Editing a nanobody against a DUF3168 domain protein

The target was a DUF3168 domain-containing protein from Actinomycetes.

Target sequence: MRAHMEAVKALLAPLGRDVWFIDVPEGRPIAYPYIILWSSTGRMISETLCGTQSDLDDLLGVTCVGVSPEAVWSVSSLVRAALIDKHPQVDGRYVAELRLYDSQNVQADGDVTLPNSNRHPYFGVDLYSLRSTPA

Starting nanobody, numbered sequentially: QVQLVESGGGLVQAGGSLRLSCAASGFISGLAFMHWYRQAPGKEREWVAAIYRGGDRTHYADSVKGRFTISRDNAKNTVYLQMNSLKPEDTAVYYCNVFRVEGAPRRSDYWGQGTQVTVSS

Backbone model:
């Protein structure tokens, strides 16, 4: 799983935005907009721990976070353009093209307040089909 | 705030069946994933099965494929685990878990208290 997540992050690199796995690192200023990658099983395990010889069939979660709904829509459009129909590159594996499976409308994050503000950031979620077999 | 309550555990003979339920209260996004985990005495908690709340995607650990079936009833906010052909190795406390309750940009896990399953030979 980790190599697949790194390959997806590599596809997003040209966007120039922070991409984190599962959570934003603690103790850092947050740079908006940013992107969170996560797995439908909630596990981020090294492929060396899980073995690289098995098939992978999972849903990849992509959460885009911005200071406004418009910022989220803008970055999520760029993420979709970077991911849809693309093959993440993982050594020794055939990875099928990413396909958008489901999505959630943009909503406010009521648990967080922007610095020096009463306003909340916003986020949207896309789920992609992630399938991979040994080459 | 999400609360999860498991039920349906008990003592059963090898080869038997049990059905576990996990009733959730509070808001859960249609994009959330509901899971069953189990923990045998002296072992680490292991993942058993997952279901996508918004669709028909299910996933199973190899050790339970073909014997266990995860299902959901969104109207009742409940997830089930039908366990067939039970083995003594399936003896554990079974836990319900919800991950990414709203798809929020942070780890957001809720766990139930667990229900004991004991499979006798």
């Amino acid at each position: 799983m980790r190599a697949h997540m790194e390959a997806v992050k590599a596809l997003l690199a040209p966007l120039g935005r922070d991409v984190w796995f599962i959570d934003v690192p603690e103790g850092r200023p947050i740079a908006y907009p940013y992107i969170i990658l996560w797995s439908s099983t909630g596990r981020m395990i090294s492929e060396t721990l899980c073995g690289t010889q098995s098939d992978l069939d999972d849903l990849l979660g992509v959460t885009c976070v911005g200071v406004s709904p418009e910022a989220v829509w803008s970055v999520s459009s760029l993420v979709r353009a970077a991911l849809i129909d693309k093959h993440p590159q993982v050594d020794g594996r055939y990875v099928a093209e990413l396909r958008l499976y489901d999505s959630q409308n943009v909503q406010a994050d009521g648990d967080v307040t922007l610095p020096n503000s009463n306003r909340h950031p916003y986020f949207g979620v896309d789920l992609y089909s992630l399938r991979s077999t040994p080459a | 705030q999400v609360q999860l309550v498991e039920s349906g555990g008990g003592l059963v003979q090898a080869g038997g069946s049990l059905r576990l339920s996990c009733a959730a209260s509070g808001f859960i996004s249609g994009l959330a994933f509901m899971h069953w985990y189990r923990q045998a005495p002296g072992k680490e908690r292991e993942w058993v099965a997952a279901i996508y709340r918004g669709g028909d995607r299910t996933h199973y650990a190899d050790s339970v494929k073909g014997r266990f079936t995860i299902s959901r009833d969104n109207a009742k906010n409940t997830v089930y685990l039908q366990m067939n052909s039970l083995k003594p190795e399936d003896t554990a406390v079974y836990y319900c878990n919800v991950f990414r309750v709203e798809g929020a940009p942070r780890r957001s896990d809720y766990w139930g208290q667990g229900t004991q399953v004991t499979v006798s030979s």

All structures and binding effects here were computed, not measured.

In round 1, R100K and G103Y, introduced together into the binder, compromised predicted affinity. Arg100 in CDR3 had hydrogen-bonded to the backbone of target Ile22 and rested against target Trp38, whereas lysine held no lasting contact. Tyr103 reached target Asp109, which apparently did not compensate. The starting design remained the running best.

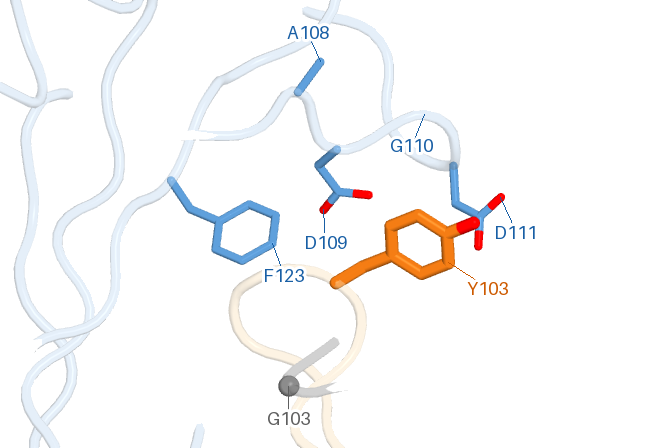
G103Y near target Asp109, Asp111 and Phe123, with the old side chain gray, the new one orange and target residues blue. Throughout, dashed lines are the polar contacts of just the one model drawn; the text counts only contacts that most of the models share.

Round 2's L31I/R57Y variant, set against the running best, was a stronger predicted binder. Ile31 in CDR1 traded target Asp102 for Trp38 while keeping Gln104, Val125 and Leu127. In CDR2, Tyr57 gave up arginine's salt bridge to target Asp57, instead hydrogen-bonding to that residue's backbone and lying against target Asp58 and Leu59. Better nonpolar fit may have outweighed the lost charge pair. Both edits were carried forward.

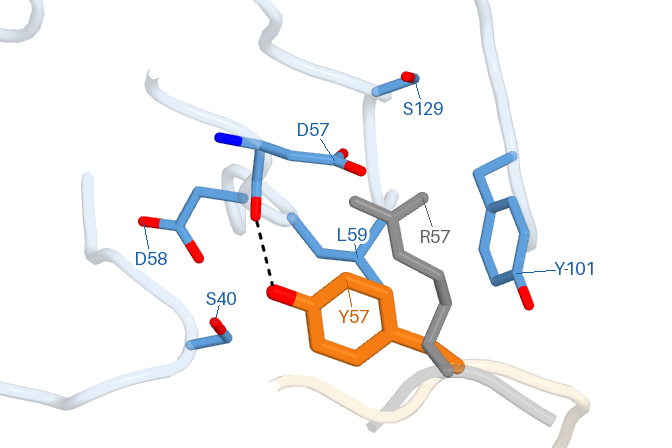
R57Y beside target Asp57, Asp58, Leu59 and Tyr101.

Round 3 tried F33L with D56Y, for a predicted affinity loss. Phe33 in CDR1 had spanned target Trp38, Ser40, Leu59 and Leu127, but the smaller leucine reached neither target leucine, probably leaving a hydrophobic gap. Tyr56 also lost the backbone hydrogen bond that aspartate had made to target Tyr101.

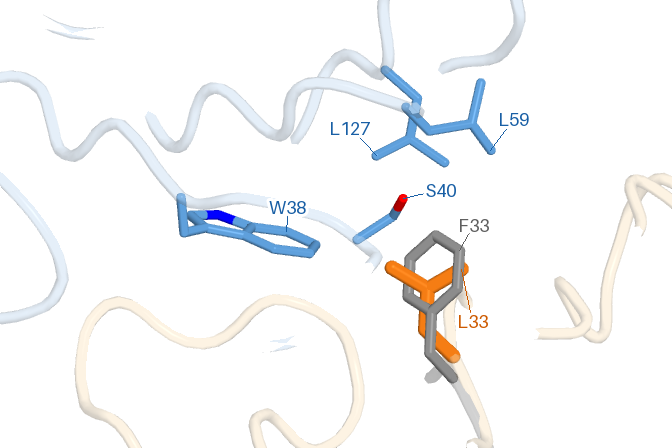
F33L among target Trp38, Ser40, Leu59 and Leu127.

In round 4, the S29H/F33L/G103L variant was modelled to bind far less tightly than the running best. Leu33 again fell short of target Leu59 and Leu127, while His29 and Leu103 only grazed the target. The binder shifted, and its Arg100 let go of target Ile22 and Trp38. The repeated loss cast suspicion on F33L, without isolating it.

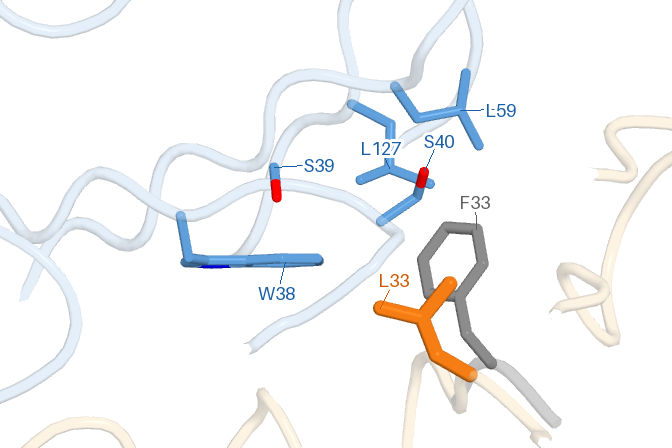
F33L facing target Trp38, Ser40, Leu59 and Leu127.

Incorporating Y57R, A104P and R107I in round 5 reduced predicted affinity. Arg57 restored the salt bridge to target Asp57, and Pro104 in CDR3 settled against target Thr63, Val65 and Phe123. However, Ile107 lost arginine's backbone hydrogen bond to target Asp23 and most of its contact with Ile22. Binder Arg100 disengaged too, so the cost may have come from loosening CDR3.

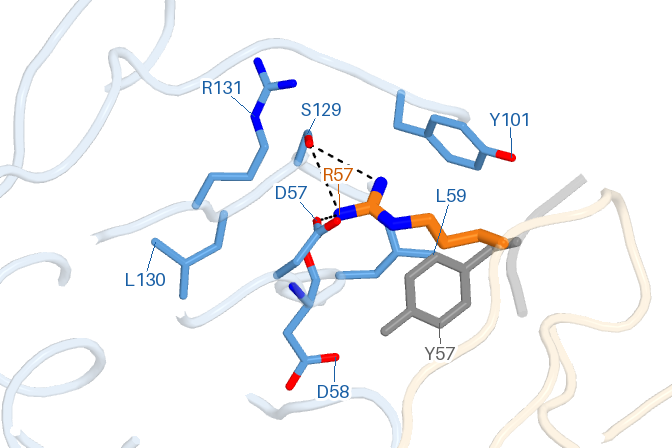
Y57R near target Asp57, Asp58, Leu59 and Ser129.

Introduced in round 6, F33Y and Y52A severely compromised predicted affinity. Tyr52 in CDR2 had covered target Leu59, Tyr101 and Leu127 and hydrogen-bonded to Asp102, and alanine kept almost none of this. Tyr33 retained only target Leu59 as the pose moved. Its added hydroxyl may have suited the greasy site poorly, though losing the Tyr52 ring could have been enough.

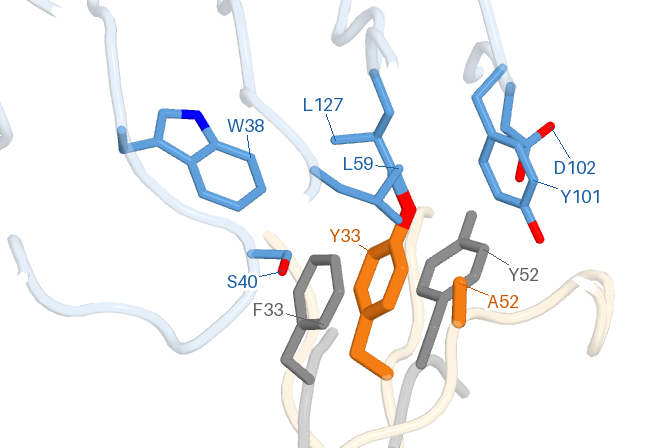
F33Y and Y52A with target Trp38, Leu59, Tyr101, Asp102 and Leu127.

Set against the running best, round 7's Y52T/Y57I variant was a much weaker predicted binder. Thr52 only brushed target Leu59 and Tyr101, its hydroxyl apparently too close to the main chain to reach target Asp102. Ile57 kept target Leu59 but lost the hydrogen bond to the target's Asp57 backbone, and the binder shifted. Short, branched side chains seemed poor substitutes for these rings.

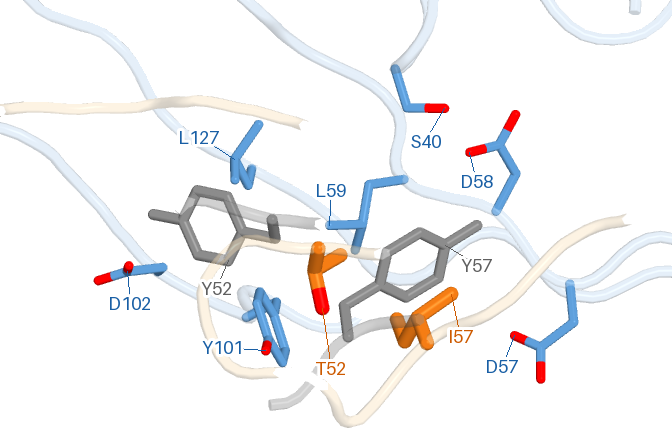
Y57I and Y52T against target Asp57, Leu59, Tyr101 and Asp102.

Round 8 paired H35Y with A104L and gave a predicted affinity loss. Tyr35 in CDR1 preserved histidine's hydrogen bond to the backbone of target Ser40. Leu104 reached target Tyr34 and Val65, with a backbone hydrogen bond to target Asp109. But the pose moved, pulling binder Arg100 off its partners and Pro105 off target Thr63, so the extra bulk may have displaced existing contacts.

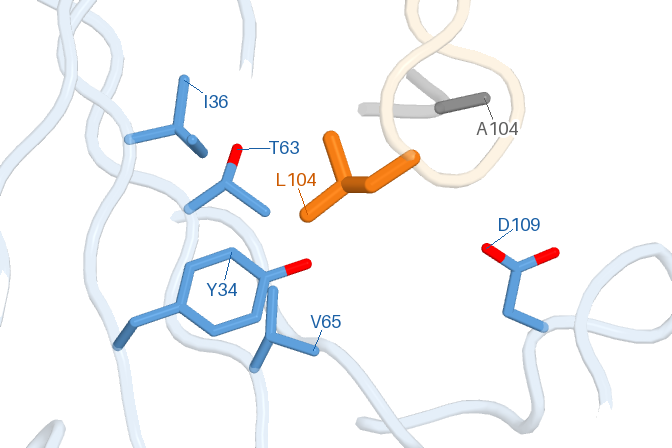
A104L near target Tyr34, Val65 and Asp109.

In round 9, the Y57R/F99L/R106A variant was predicted to bind less tightly than the running best. Arg57 regained its salt bridge but sat near the like charge of target Arg131. In CDR3, Leu99 lost phenylalanine's contact with target Trp38, and Ala106 forfeited salt bridges to target Asp109 and Asp111. Any of these could have contributed.

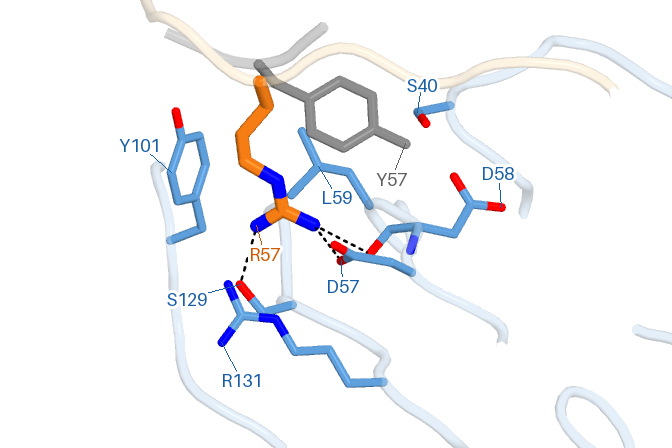
Y57R with target Asp57, Asp58, Ser129 and Arg131.

Incorporating Y52F and G55W in round 10 sharply reduced predicted affinity. The variant could not be placed reliably on the target, so no new contacts could be read. Phenylalanine lacks the hydroxyl Tyr52 could offer target Asp102, and tryptophan may have strained CDR2 where glycine had sat near target Tyr101, but both explanations were conjecture.

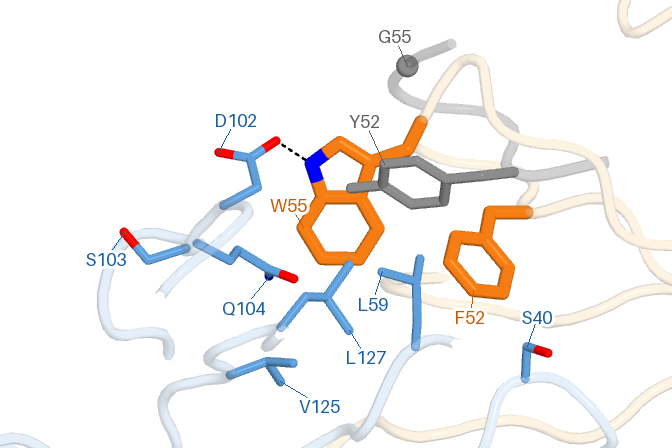
Y52F and G55W shown with target Leu59, Asp102, Gln104 and Leu127.

Introduced in round 11, I31V, Y57F and G103D compromised predicted affinity. Val31 withdrew from target Trp38, Val125 and Leu127. Phe57 still lay along target Asp57, Asp58 and Leu59, but lost tyrosine's hydrogen bond to the target's Asp57 backbone. Asp103 found no stable partner, and its charge plausibly suited the nearby acidic target loop badly.

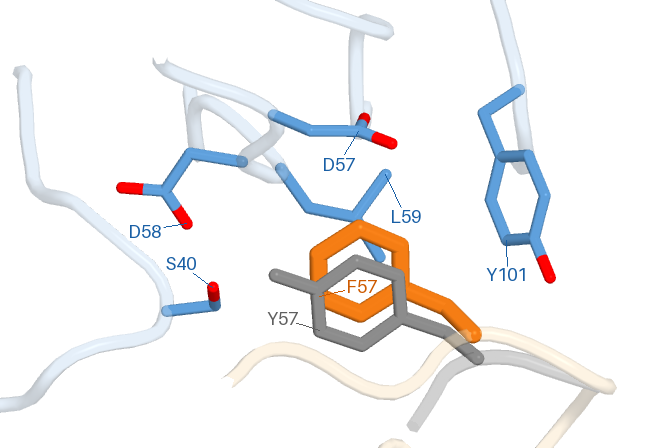
Y57F alongside target Asp57, Asp58, Leu59 and Tyr101.

Round 12's F33I/A104V variant was a far weaker predicted binder than the running best. Ile33 touched only target Ser40, abandoning the ring's hydrophobic partners. Val104 gained target Tyr34 and Val65, much as leucine had, while binder Arg100 again came away. The pattern suggested that position 33 needed phenylalanine's broad face.

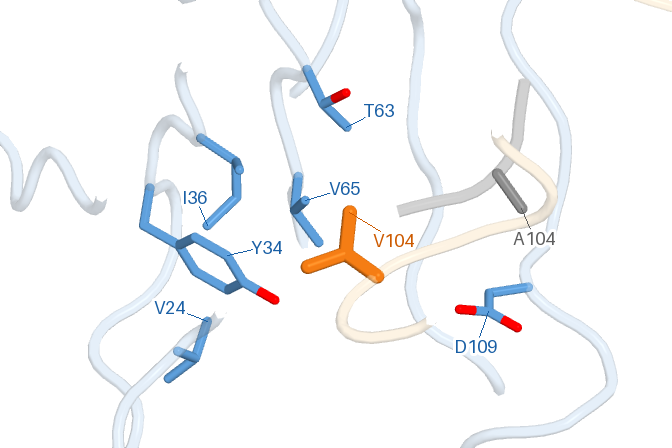
A104V near target Tyr34, Val65 and Asp109.

Round 13 combined G103R with R107F, for a predicted affinity gain. Where glycine had hardly engaged, Arg103 formed a salt bridge with target Asp111. Phe107 lost the backbone hydrogen bond to target Asp23 but spread across target Ile22, Ile36 and Trp38. Both charge pairing and hydrophobic burial could have helped. Binder Arg100 lost its contacts here too, so they were evidently dispensable in this setting. Both edits joined the running best.

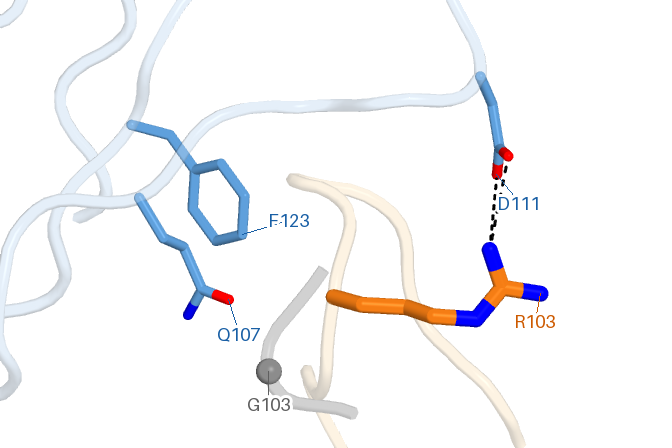
G103R with target Gln107, Asp111 and Phe123.

In round 14, the F33V/Y57F/H59I variant was computed to bind much less tightly than the running best. Val33, like isoleucine, reached only target Ser40. Phe57 and Ile59 in CDR2 stayed against target Asp57, but neither side chain could hydrogen-bond to its backbone. The variant thus sacrificed both hydrophobic coverage and polar anchoring.

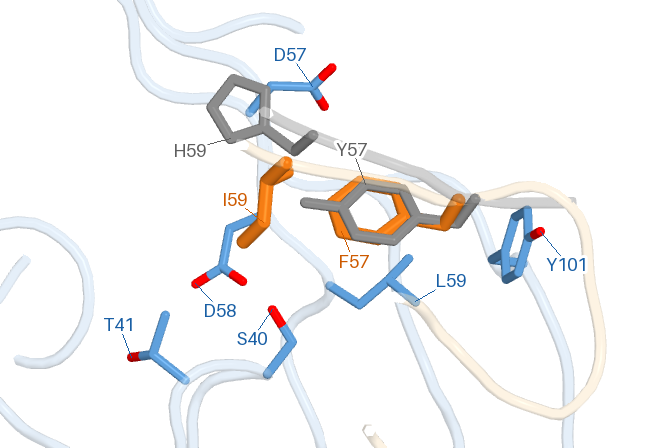
Y57F and H59I beside target Asp57, Asp58, Leu59 and Tyr101.

Incorporating I31V, Y57Q and P105L in round 15 left predicted affinity about the same. Val31 kept target Gln104 and Val125 but lost Trp38 and Leu127. Gln57 held target Leu59 and Tyr101 while releasing target Asp57. In CDR3, Leu105 left proline's site at target Val65 and Phe123 for Asp23, Val24 and Ile36. Gains and losses may have cancelled, and the edits were not kept.

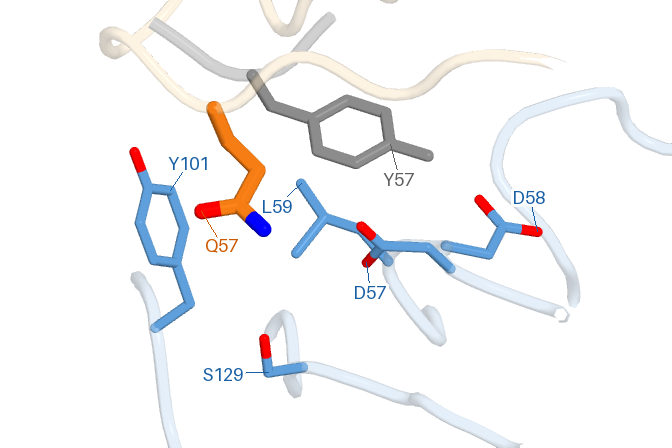
Y57Q near target Asp57, Leu59 and Tyr101.

Introduced in round 16, D56G, V101L and P105S improved predicted affinity. Gly56 kept the backbone hydrogen bond to target Tyr101, which needed no side chain. The longer Leu101 in CDR3 added target Val125 to valine's Trp38 contact. Ser105 gave up proline's contacts and only skimmed the target, so any benefit from it was unexplained. Framework Tyr37 and Trp47 also gained target Met44 and Leu49, respectively. All three edits were carried forward.

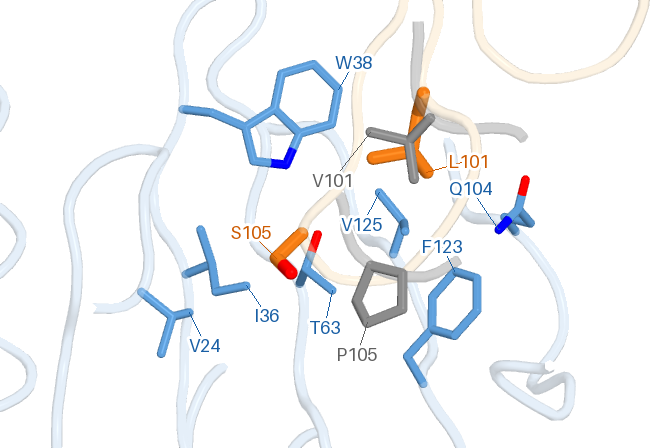
P105S and V101L with target Val24, Ile36, Trp38 and Val125.

Round 17's L101N/R103Y variant, set against the running best, was a roughly equivalent predicted binder. Asn101 kept target Trp38 but lost Val125. Tyr103 exchanged the salt bridge for broader contact with target Asp109, Gly110, Asp111 and Phe123, suggesting that positive charge was optional there. Neither edit was kept.

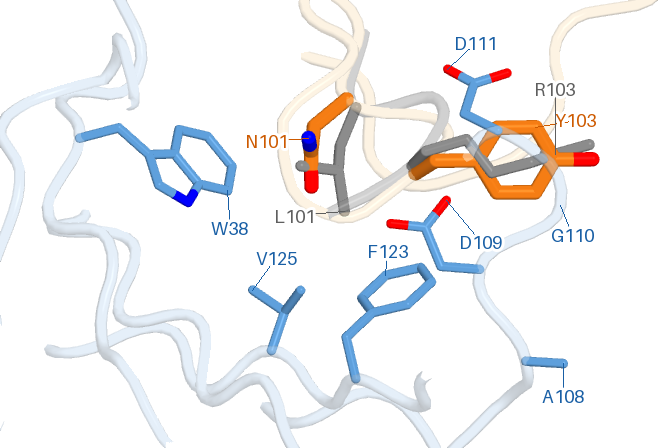
R103Y and L101N with target Trp38, Asp109, Asp111, Phe123 and Val125.

The best design overall came from round 16 and carried L31I, D56G, R57Y, V101L, G103R, P105S and R107F. It was predicted to bind far better than the start, with a confidently modelled interface.

Final sequence: QVQLVESGGGLVQAGGSLRLSCAASGFISGIAFMHWYRQAPGKEREWVAAIYRGGGYTHYADSVKGRFTISRDNAKNTVYLQMNSLKPEDTAVYYCNVFRLERASRFSDYWGQGTQVTVSS

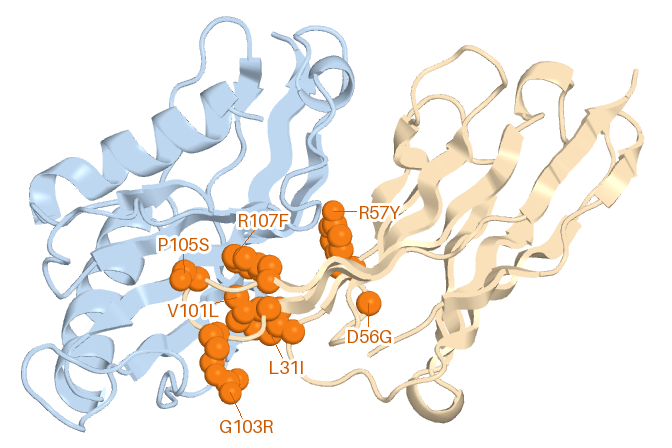
The final complex, with the target pale blue, the binder pale orange and side chains that differ from the start as orange spheres.

The predictions favored aromatic coverage of the target's hydrophobic strand surface: binder Phe33 over target Trp38, Leu59 and Leu127, and binder Tyr52 beside it, hydrogen-bonding to target Asp102. Every variant replacing either lost predicted affinity, although always alongside other edits. Binder Ile31, Phe99, Leu101 and Phe107 extended that nonpolar coverage from target Val125 across Trp38 to Ile22.

Around this core, the predictions favored hydrogen-bonding side chains at binder positions 35, 57 and 59, facing the backbone of target Ser40 and Asp57, with Tyr57 in the best design and glutamine tolerated in one combination. The target's acidic Asp109 to Asp111 loop suited binder Arg106, with arginine or, in one combination, tyrosine at 103. The changes to avoid, judging from combined edits, were shrinking the binder's rings at 33, 52 or 99, putting an acid at 103, enlarging Ala104, and restoring Arg57 merely for its salt bridge.